The target is a tail fiber assembly protein from Pseudomonas: MSYAVRNDKQGWRAVSGPDDIGPDEWYCLESPPAPTPLPPTTHELAVYAVQERDQLLASATNRMGPLQDAIDEGVATADEVTRLKLWKQYRIALNRIEHQDGFPATVLWPVVPE

The starting binder is a nanobody (VHH): QVQLVESGGGLVQPGGSLRLSCAASGFPFSDLRMNWYRQVPGQGLEWVTSISQHGVPLYADSVKGRFTVSRDNPKSTVSLQMNSLKPEDTGVYYCMALRQEGSLEYHWGQGTQVTVSS

This is the structural model for those sequences.
């Protein structure tokens, strides 16, 4: 069994012979080397950050729903009104993570309201 | 420092099931996004699945509906339940831990072999 091993050391594929290798591969007749770890790509990091943001947005919406219901029914306490405002500010900050200087490699997440 | 140890690999017939496990140590596990990658013969290194710090999974299209990723934060483990296995799922499966807050950190395990063959 022969292999095309990626020059970036990120993997290999079986091939029939040296004519089957691509421009960024080298031909290997023996057991191919294990992949060398590389950092996640910028695209992967952005996908992960957006997923986390969307989950936090969904959680915030679930916490805000009963607070908004109390306001809509005219029975909200002052604390409930204040907490809803904090949750709204939290969601605004979440929507803006893509504008942070470190995005997507690092994200400074807003603090979850109590 | 973070250490990741995969286990649960083995030989299984097509249509069979395996459960992989990855035990993490040396870092607060609940802060980590956990990932599974595989090196499949005839393919490069391939992302398989990810599970966020909050337990929300993502799957590659090739494994959706067959694989389930889960995490157990008290035990600092992530698991990959693999059902309806196919020969093309054969490969070395790697666990990878990622932290994306403050500074970027990533750590790889050593891999566990999965072989699907009749």
């Amino acid at each position: 069994m022969s292999y095309a091993v990626r020059n970036d050391k990120q993997g290999w594929r079986a091939v029939s012979g040296p004519d089957d290798i691509g421009p960024d591969e080298w031909y290997c007749l023996e057991s191919p080397p294990a992949p060398t770890p590389l950092p996640p790509t910028t695209h992967e990091l952005a996908v992960y950050a957006v997923q986390e943001r969307d989950q936090l947005l969904a959680s915030a919406t679930n916490r805000m729903g009963p607070l908004q219901d109390a306001i809509d029914e005219g029975v909200a306490t002052a604390d409930e009104v204040t907490r809803l405002k904090l949750w709204k500010q939290y969601r605004i900050a979440l929507n803006r993570i893509e504008h942070q200087d470190g995005f997507p490699a690092t994200v400074l997440w807003p603090v979850v309201p109590e | 420092q973070v250490q990741l140890v995969e286990s649960g690999g083995g030989l299984v017939q097509p249509g069979g099931s395996l459960r992989l496990s990855c035990a993490a140590s040396g870092f607060p596990f609940s802060d980590l996004r956990m990932n599974w990658y595989r090196q499949v013969p005839g393919q490069g290194l391939e992302w398989v699945t990810s599970i966020s710090q909050h337990g929300v999974p993502l799957y590659a299209d090739s494994v959706k509906g067959r694989f389930t990723v889960s995490r157990d934060n008290p035990k600092s483990t992530v698991s990959l339940q693999m059902n309806s296995l196919k020969p093309e799922d054969t490969g070395v499966y790697y666990c990878m831990a990622l932290r994306q807050e403050g500074s970027l950190e990533y750590h790889w395990g050593q891999g566990t072999q999965v072989t699907v063959s009749s």

Residues are numbered sequentially along each chain, not by an antibody scheme. The site combines a helix, carrying target L45, Y48, Q51, E52 and Q55, with the neighboring target segment from P104 to W109. The binder's CDR1 and CDR2 meet the helix, while CDR3 bridges helix and segment. Target prolines P35, P37, P39 and P40, along with Q10 to W12, form a flank covered by the binder's framework and parts of CDR3.

All structures and outcomes here are computed predictions, not measurements. Each variant is built on the best design so far, the incumbent, and compared with it.

## Variant 1: S52V, P57R, L58F

With S52V, P57R and L58F together in CDR2, predicted binding deteriorates versus the incumbent. In the starting design, binder S52 hydrogen-bonds to target Q55, the backbone of binder P57 bonds to target Q51, and binder L58 rests on target Y48 and Q51. The variant has no reliable pose. Valine removes a hydroxyl, arginine relaxes a backbone constraint and phenylalanine adds bulk, but their effects cannot be separated.

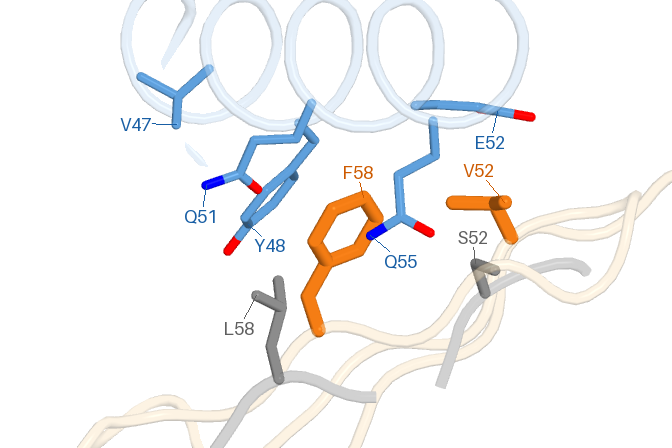
L58F and S52V near target Y48, Q51, E52 and Q55, with old side chains gray, new ones orange and target residues blue. Here and below, any dashes link polar atoms that lie close in one sampled model; a bond that most other predictions lack is treated as absent in the text.

## Variant 2: R33N, V56L, Y106T

The predicted outcome of R33N, V56L and Y106T for target engagement is a large loss. Binder R33 lies against target Y48 and hydrogen-bonds to its backbone and to Q51. Binder V56 touches target Q51 and Q55, and binder Y106 covers target P39 and P40. The variant cannot be placed with confidence. Asparagine lacks arginine's reach, which makes it a suspect, though any of the three could contribute.

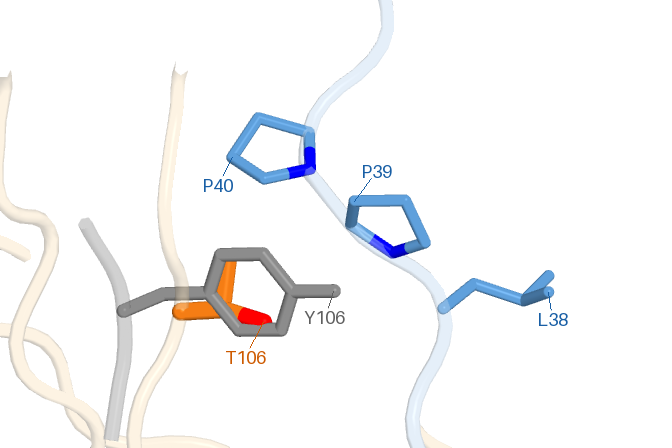
Y106T beside target L38, P39 and P40.

## Variant 3: V56I

After V56I, the binder is expected to show roughly the incumbent's affinity. Like valine, isoleucine sits against target Q51 and Q55 and keeps the backbone hydrogen bond to Q51. The added carbon finds no new partner in this pose, and the replacement is not kept.

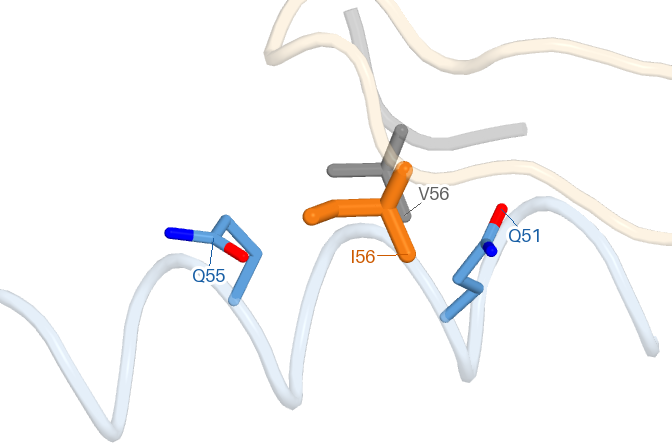
V56I with target Q51 and Q55.

## Variant 4: L58P

L58P weakens predicted affinity for the target. The binder's leucine leans on target Y48 and Q51, whereas the proline variant yields no trustworthy pose. Proline is shorter and lacks a backbone NH, so it may both give up that packing and distort the end of CDR2.

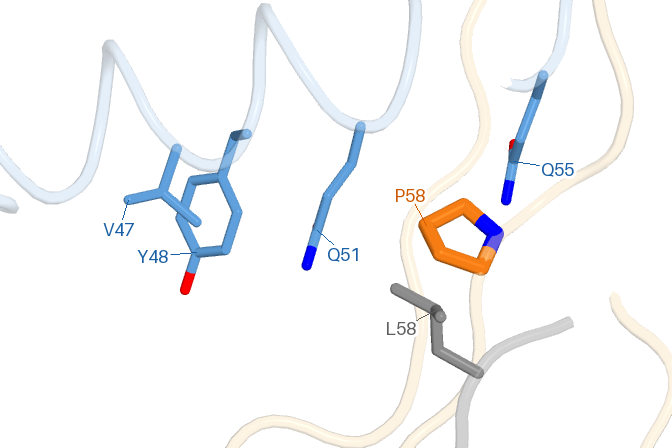
L58P near target V47, Y48, Q51 and Q55.

## Variant 5: S50D, L58Y, Q100I

In the S50D, L58Y, Q100I variant, modelled recognition of the target is poorer than in the incumbent, and the pose is uncertain. Binder S50 and L58 both contact target Y48 beforehand. Binder Q100 hydrogen-bonds to the backbone of target L45 and P104 and pairs main chain to main chain with target V107. Isoleucine cannot make side-chain hydrogen bonds, and aspartate could put a charge against an aromatic ring. Either might be costly, but no replacement is isolated here.

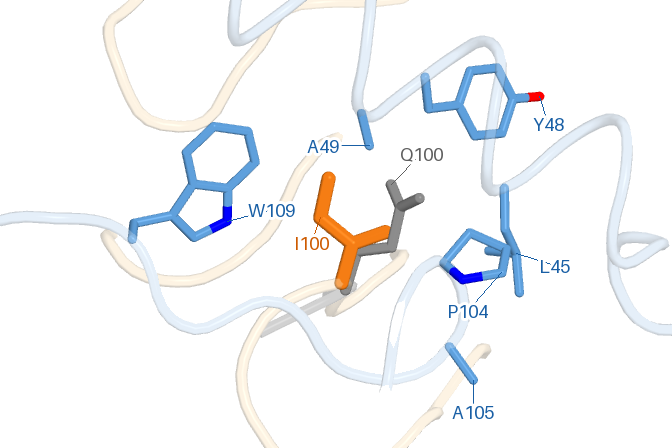
Q100I among target L45, Y48, A49, P104, A105 and W109.

## Variant 6: Y106W

The Y106W change seems to do little for predicted binding. Tryptophan covers target P39 and P40 as tyrosine does, and the binder's framework L45 picks up target P37. Aromatic rings suit proline surfaces, but the larger ring brings no clear benefit, so tyrosine stays.

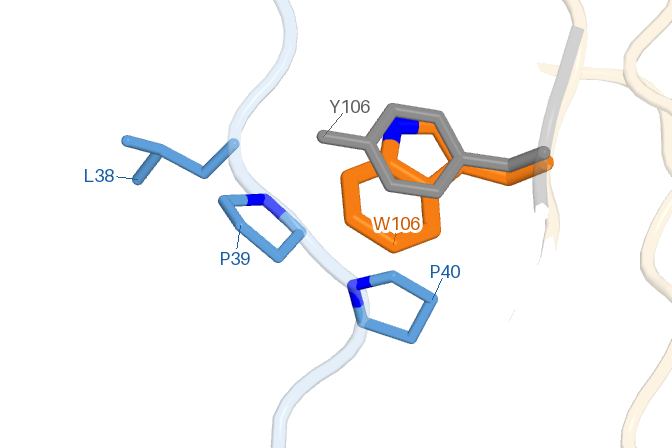
Y106W against target L38, P39 and P40.

## Variant 7: Q53I

With Q53I, computed binding falls below the incumbent's. Binder Q53 only grazes target E52, and the isoleucine variant has no dependable pose. So slight a starting contact does not explain the loss.

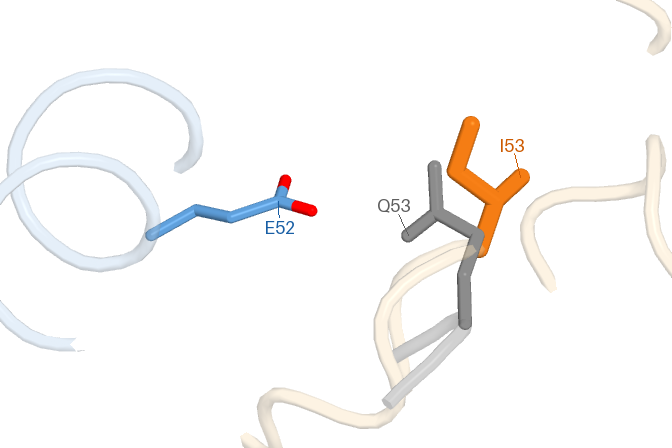
Q53I next to target E52.

## Variant 8: R33F

For R33F, the predicted outcome is a large loss of engagement, with no convincing pose. Phenylalanine could in principle pack on target Y48, but it cannot reproduce the arginine's hydrogen bonds to the Y48 backbone and Q51. Together with the variant containing R33N, this suggests that the starting interface depends on a long polar side chain at binder position 33.

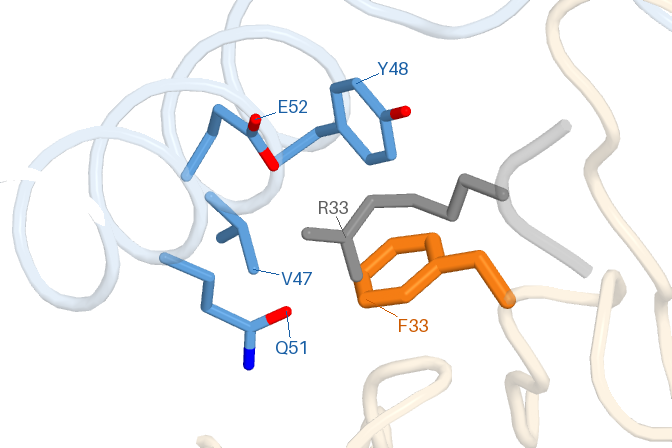
R33F near target V47, Y48, Q51 and E52.

## Variant 9: Q53I, E101K, G102Y

After Q53I, E101K and G102Y, the binder shows a predicted gain in affinity, and this becomes the incumbent. Binder I53 now packs on target W109, previously contacted by binder E101, while the new K101 only brushes target V107 and L108. Binder Y102 lies on target L108, where glycine offered almost no contact.

The helix contacts rearrange too. Binder R33 trades its hydrogen bonds to target Y48 and Q51 for a salt bridge with E52, and binder N35 loses its bond to Y48. Binder S52 now bonds to target E52, and binder H54 reaches target L56. Since Q53I alone is unfavorable, the gain apparently needs one or both CDR3 replacements, perhaps to open access to W109 or to add hydrophobic contact beside it.

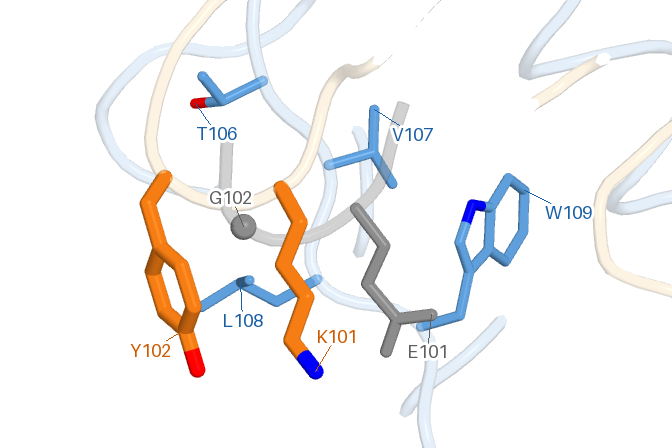
G102Y and E101K along target T106, V107, L108 and W109.

## Variant 10: L58F, K101E, Y102G

Together, L58F, K101E and Y102G sharply weaken predicted affinity, leaving no well-defined pose. The reversions remove binder Y102 from target L108 and reverse the charge at the lightly engaged position 101. Phenylalanine replaces a binder leucine that scarcely reaches target Q51. The result fits the idea that I53 needs the new CDR3, although L58F confounds the comparison.

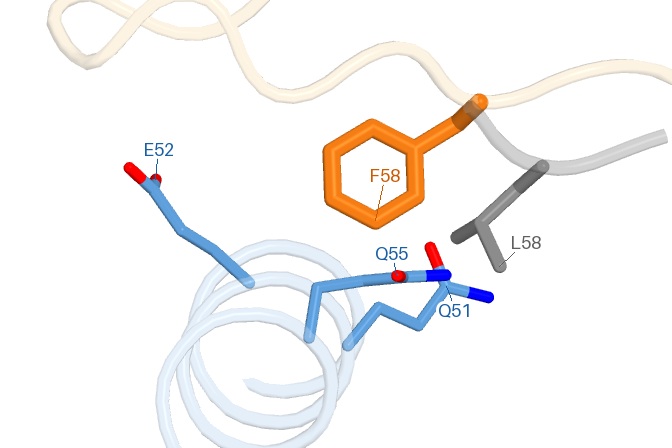
L58F near target Q51, E52 and Q55.

## Variant 11: L104W

In the L104W variant, predicted recognition is poorer than in the incumbent. Tryptophan contacts target L45 and A105, just as leucine does, but the binder's framework Q39 loses its packing and backbone hydrogen bond with target W12. The bulkier side chain may shift the binder enough to loosen that distant edge.

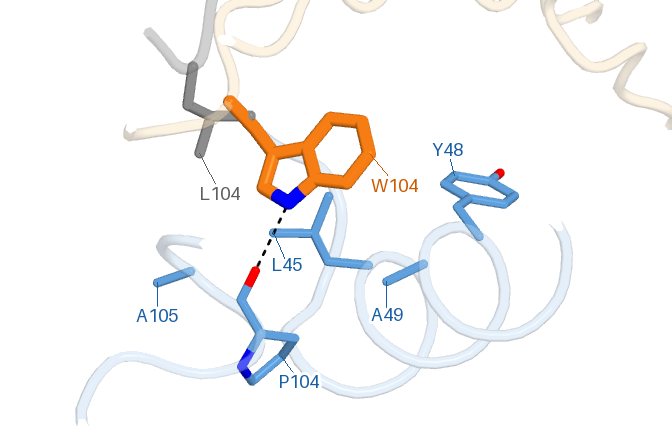
L104W near target L45, Y48, P104 and A105, with the old binder laid onto the new pose.

## Variant 12: V56I

On this background, V56I seems to help predicted binding, and it is carried forward. The binder's valine touches target Q55, while isoleucine extends to target L56 as well. The same replacement is neutral in variant 3, so the rearranged interface has probably brought a hydrophobic partner within reach of the extra carbon.

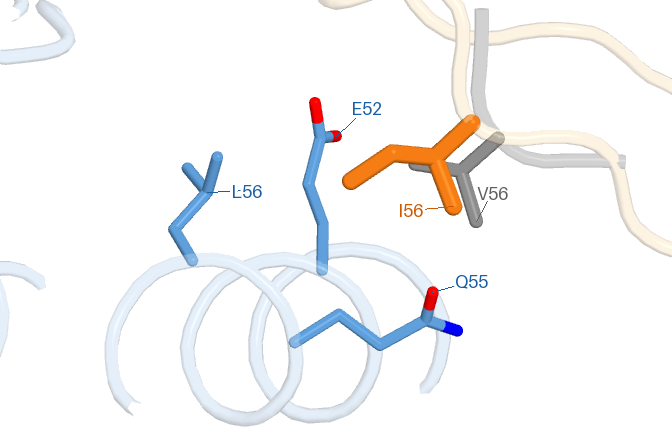
V56I with target E52, Q55 and L56.

## Variant 13: Y106W

With Y106W, modelled binding holds about steady versus the incumbent. Either ring rests on target P39, and binder L98 gains contact with target P40. Once again, extra aromatic area offers no evident advantage, and tyrosine is retained.

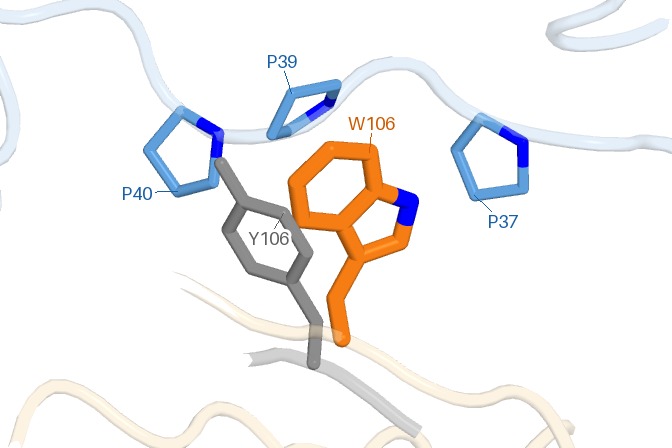
Y106W beside target P37, P39 and P40.

## Variant 14: L58Y

The predicted outcome of L58Y is an improvement in engagement, making it the incumbent. The binder's leucine is at the edge of contact with target Y48 and Q51. Tyrosine packs on Q51 and hydrogen-bonds to target E52, while binder R33 gives up its salt bridge to that glutamate. A ring tipped with a hydroxyl appears to suit this polar stretch of helix. Its earlier appearance, in variant 5, involves two other replacements and the original interface, so that loss says little about tyrosine itself.

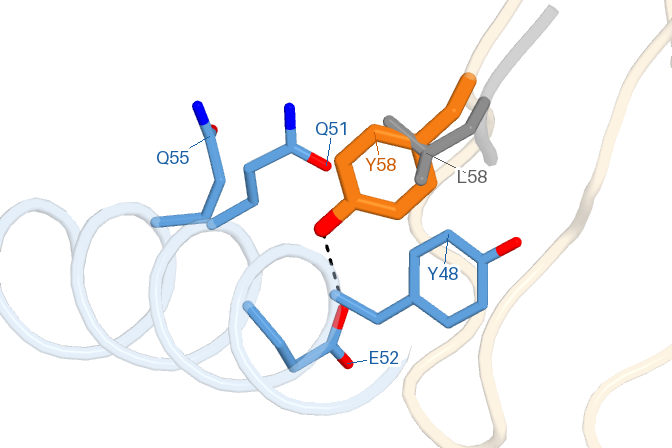
L58Y against target Y48, Q51, E52 and Q55.

## Variant 15: Y106T

After Y106T, the binder is expected to be near parity in affinity with the incumbent. Tyrosine spans target P39 and P40, threonine keeps only P39, and binder L45 loses target P35. Those contacts seem dispensable here, but with no gain the replacement is dropped.

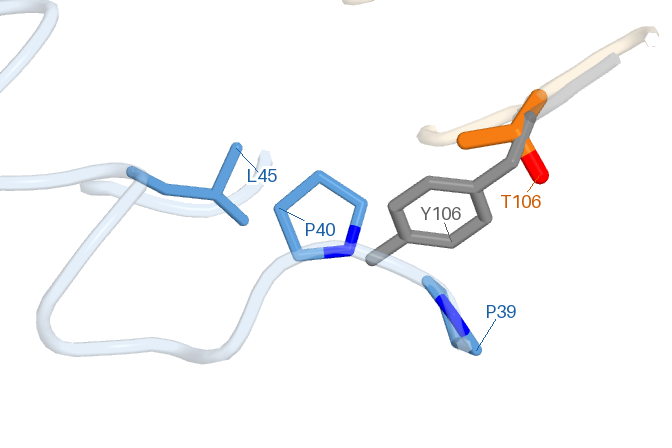
Y106T near target P39, P40 and L45.

## Variant 16: H54Y

H54Y greatly weakens predicted affinity. The binder's histidine nestles against target E52, L56 and W109 and hydrogen-bonds to E52. Tyrosine keeps the packing but not the bond. Binder I53 also leaves target W109, and binder Q100 and L104 lose their contacts with target A105. The longer side chain probably cannot place its donor at E52 and pushes its neighbors off the surface.

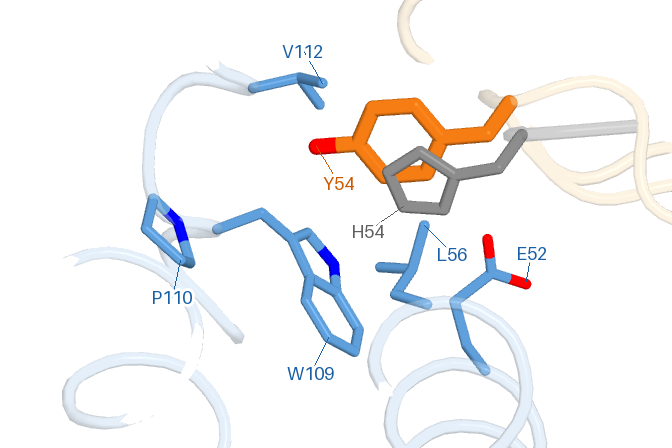
H54Y among target E52, L56, W109, P110 and V112.

## Variant 17: Y106V

In the Y106V variant, computed recognition is about equal to the incumbent's, and tyrosine remains. Like threonine, valine holds target P39 but not P40, and binder L45 loses target P35. Large, small, polar and nonpolar side chains thus all seem acceptable at this position.

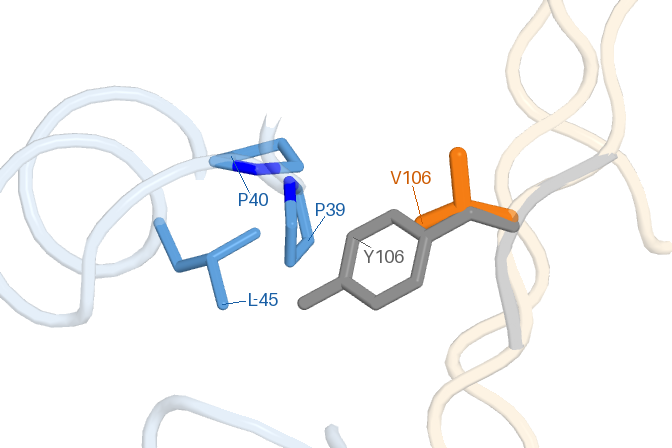
Y106V near target P39, P40 and L45.

## Variant 18: H54L

The H54L change seems to hurt predicted binding badly. Leucine retains target L56 but loses histidine's contacts with E52 and W109. Binder I53 comes off target W109, binder Y58 loses its bond to target E52, and binder Q100 loses its bond to target A105. New contacts from binder L98 to target P40 and from Q100 to target L45 do not compensate. Both replacements at position 54 lose the E52 hydrogen bond and disturb the W109 region, suggesting that histidine's shape and polarity organize this part of the interface.

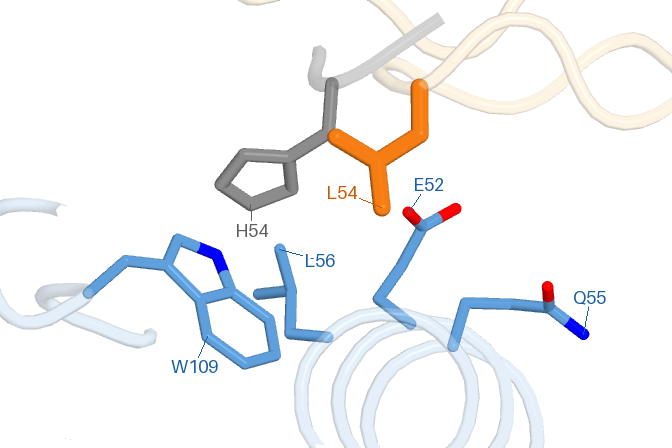
H54L near target E52, Q55, L56 and W109.

## The final design

The best design overall is variant 14, carrying Q53I, V56I, L58Y, E101K and G102Y: QVQLVESGGGLVQPGGSLRLSCAASGFPFSDLRMNWYRQVPGQGLEWVTSISIHGIPYYADSVKGRFTVSRDNPKSTVSLQMNSLKPEDTGVYYCMALRQKYSLEYHWGQGTQVTVSS

Its predicted binding is far better than that of the starting design, and its interface is modelled with confidence.

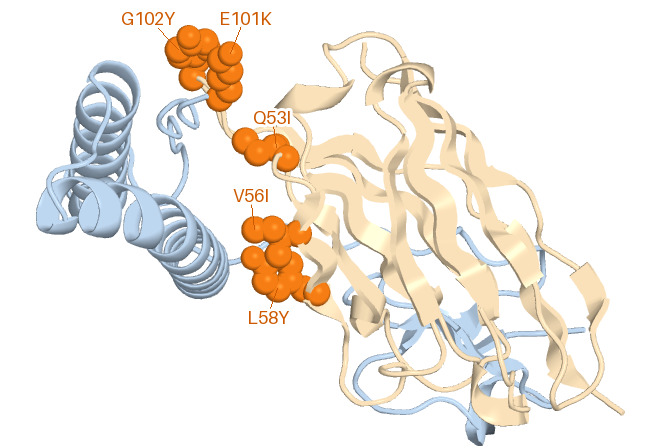
The final complex, with the target pale blue, the binder pale orange and side chains that differ from the start as orange spheres.

## What this target wants

The predictions favor a CDR2 that surrounds target E52 with hydrogen-bonding groups, supplied by binder S52, H54 and Y58. Beside them, they favor branched hydrophobic side chains, with binder I56 on target Q55 and L56 and binder I53 on target W109. I53 is favorable only as part of the set with K101 and Y102, whose ring covers target L108.

The modelled interface also uses binder Q100 to bond to the backbone of target P104, A105 and V107, a moderate-sized L104 against target L45 and A105, and R33 against target Y48. Binder framework residues Q39, L45, Y94 and W108 cover the flank around target P35 and P37, while binder position 106 is permissive.

The predictions argue most strongly against tyrosine or leucine at binder position 54 and, on the starting interface, phenylalanine at 33. They also disfavor tryptophan at 104, proline at 58 on the starting design, and isoleucine at 53 without the accompanying CDR3 changes.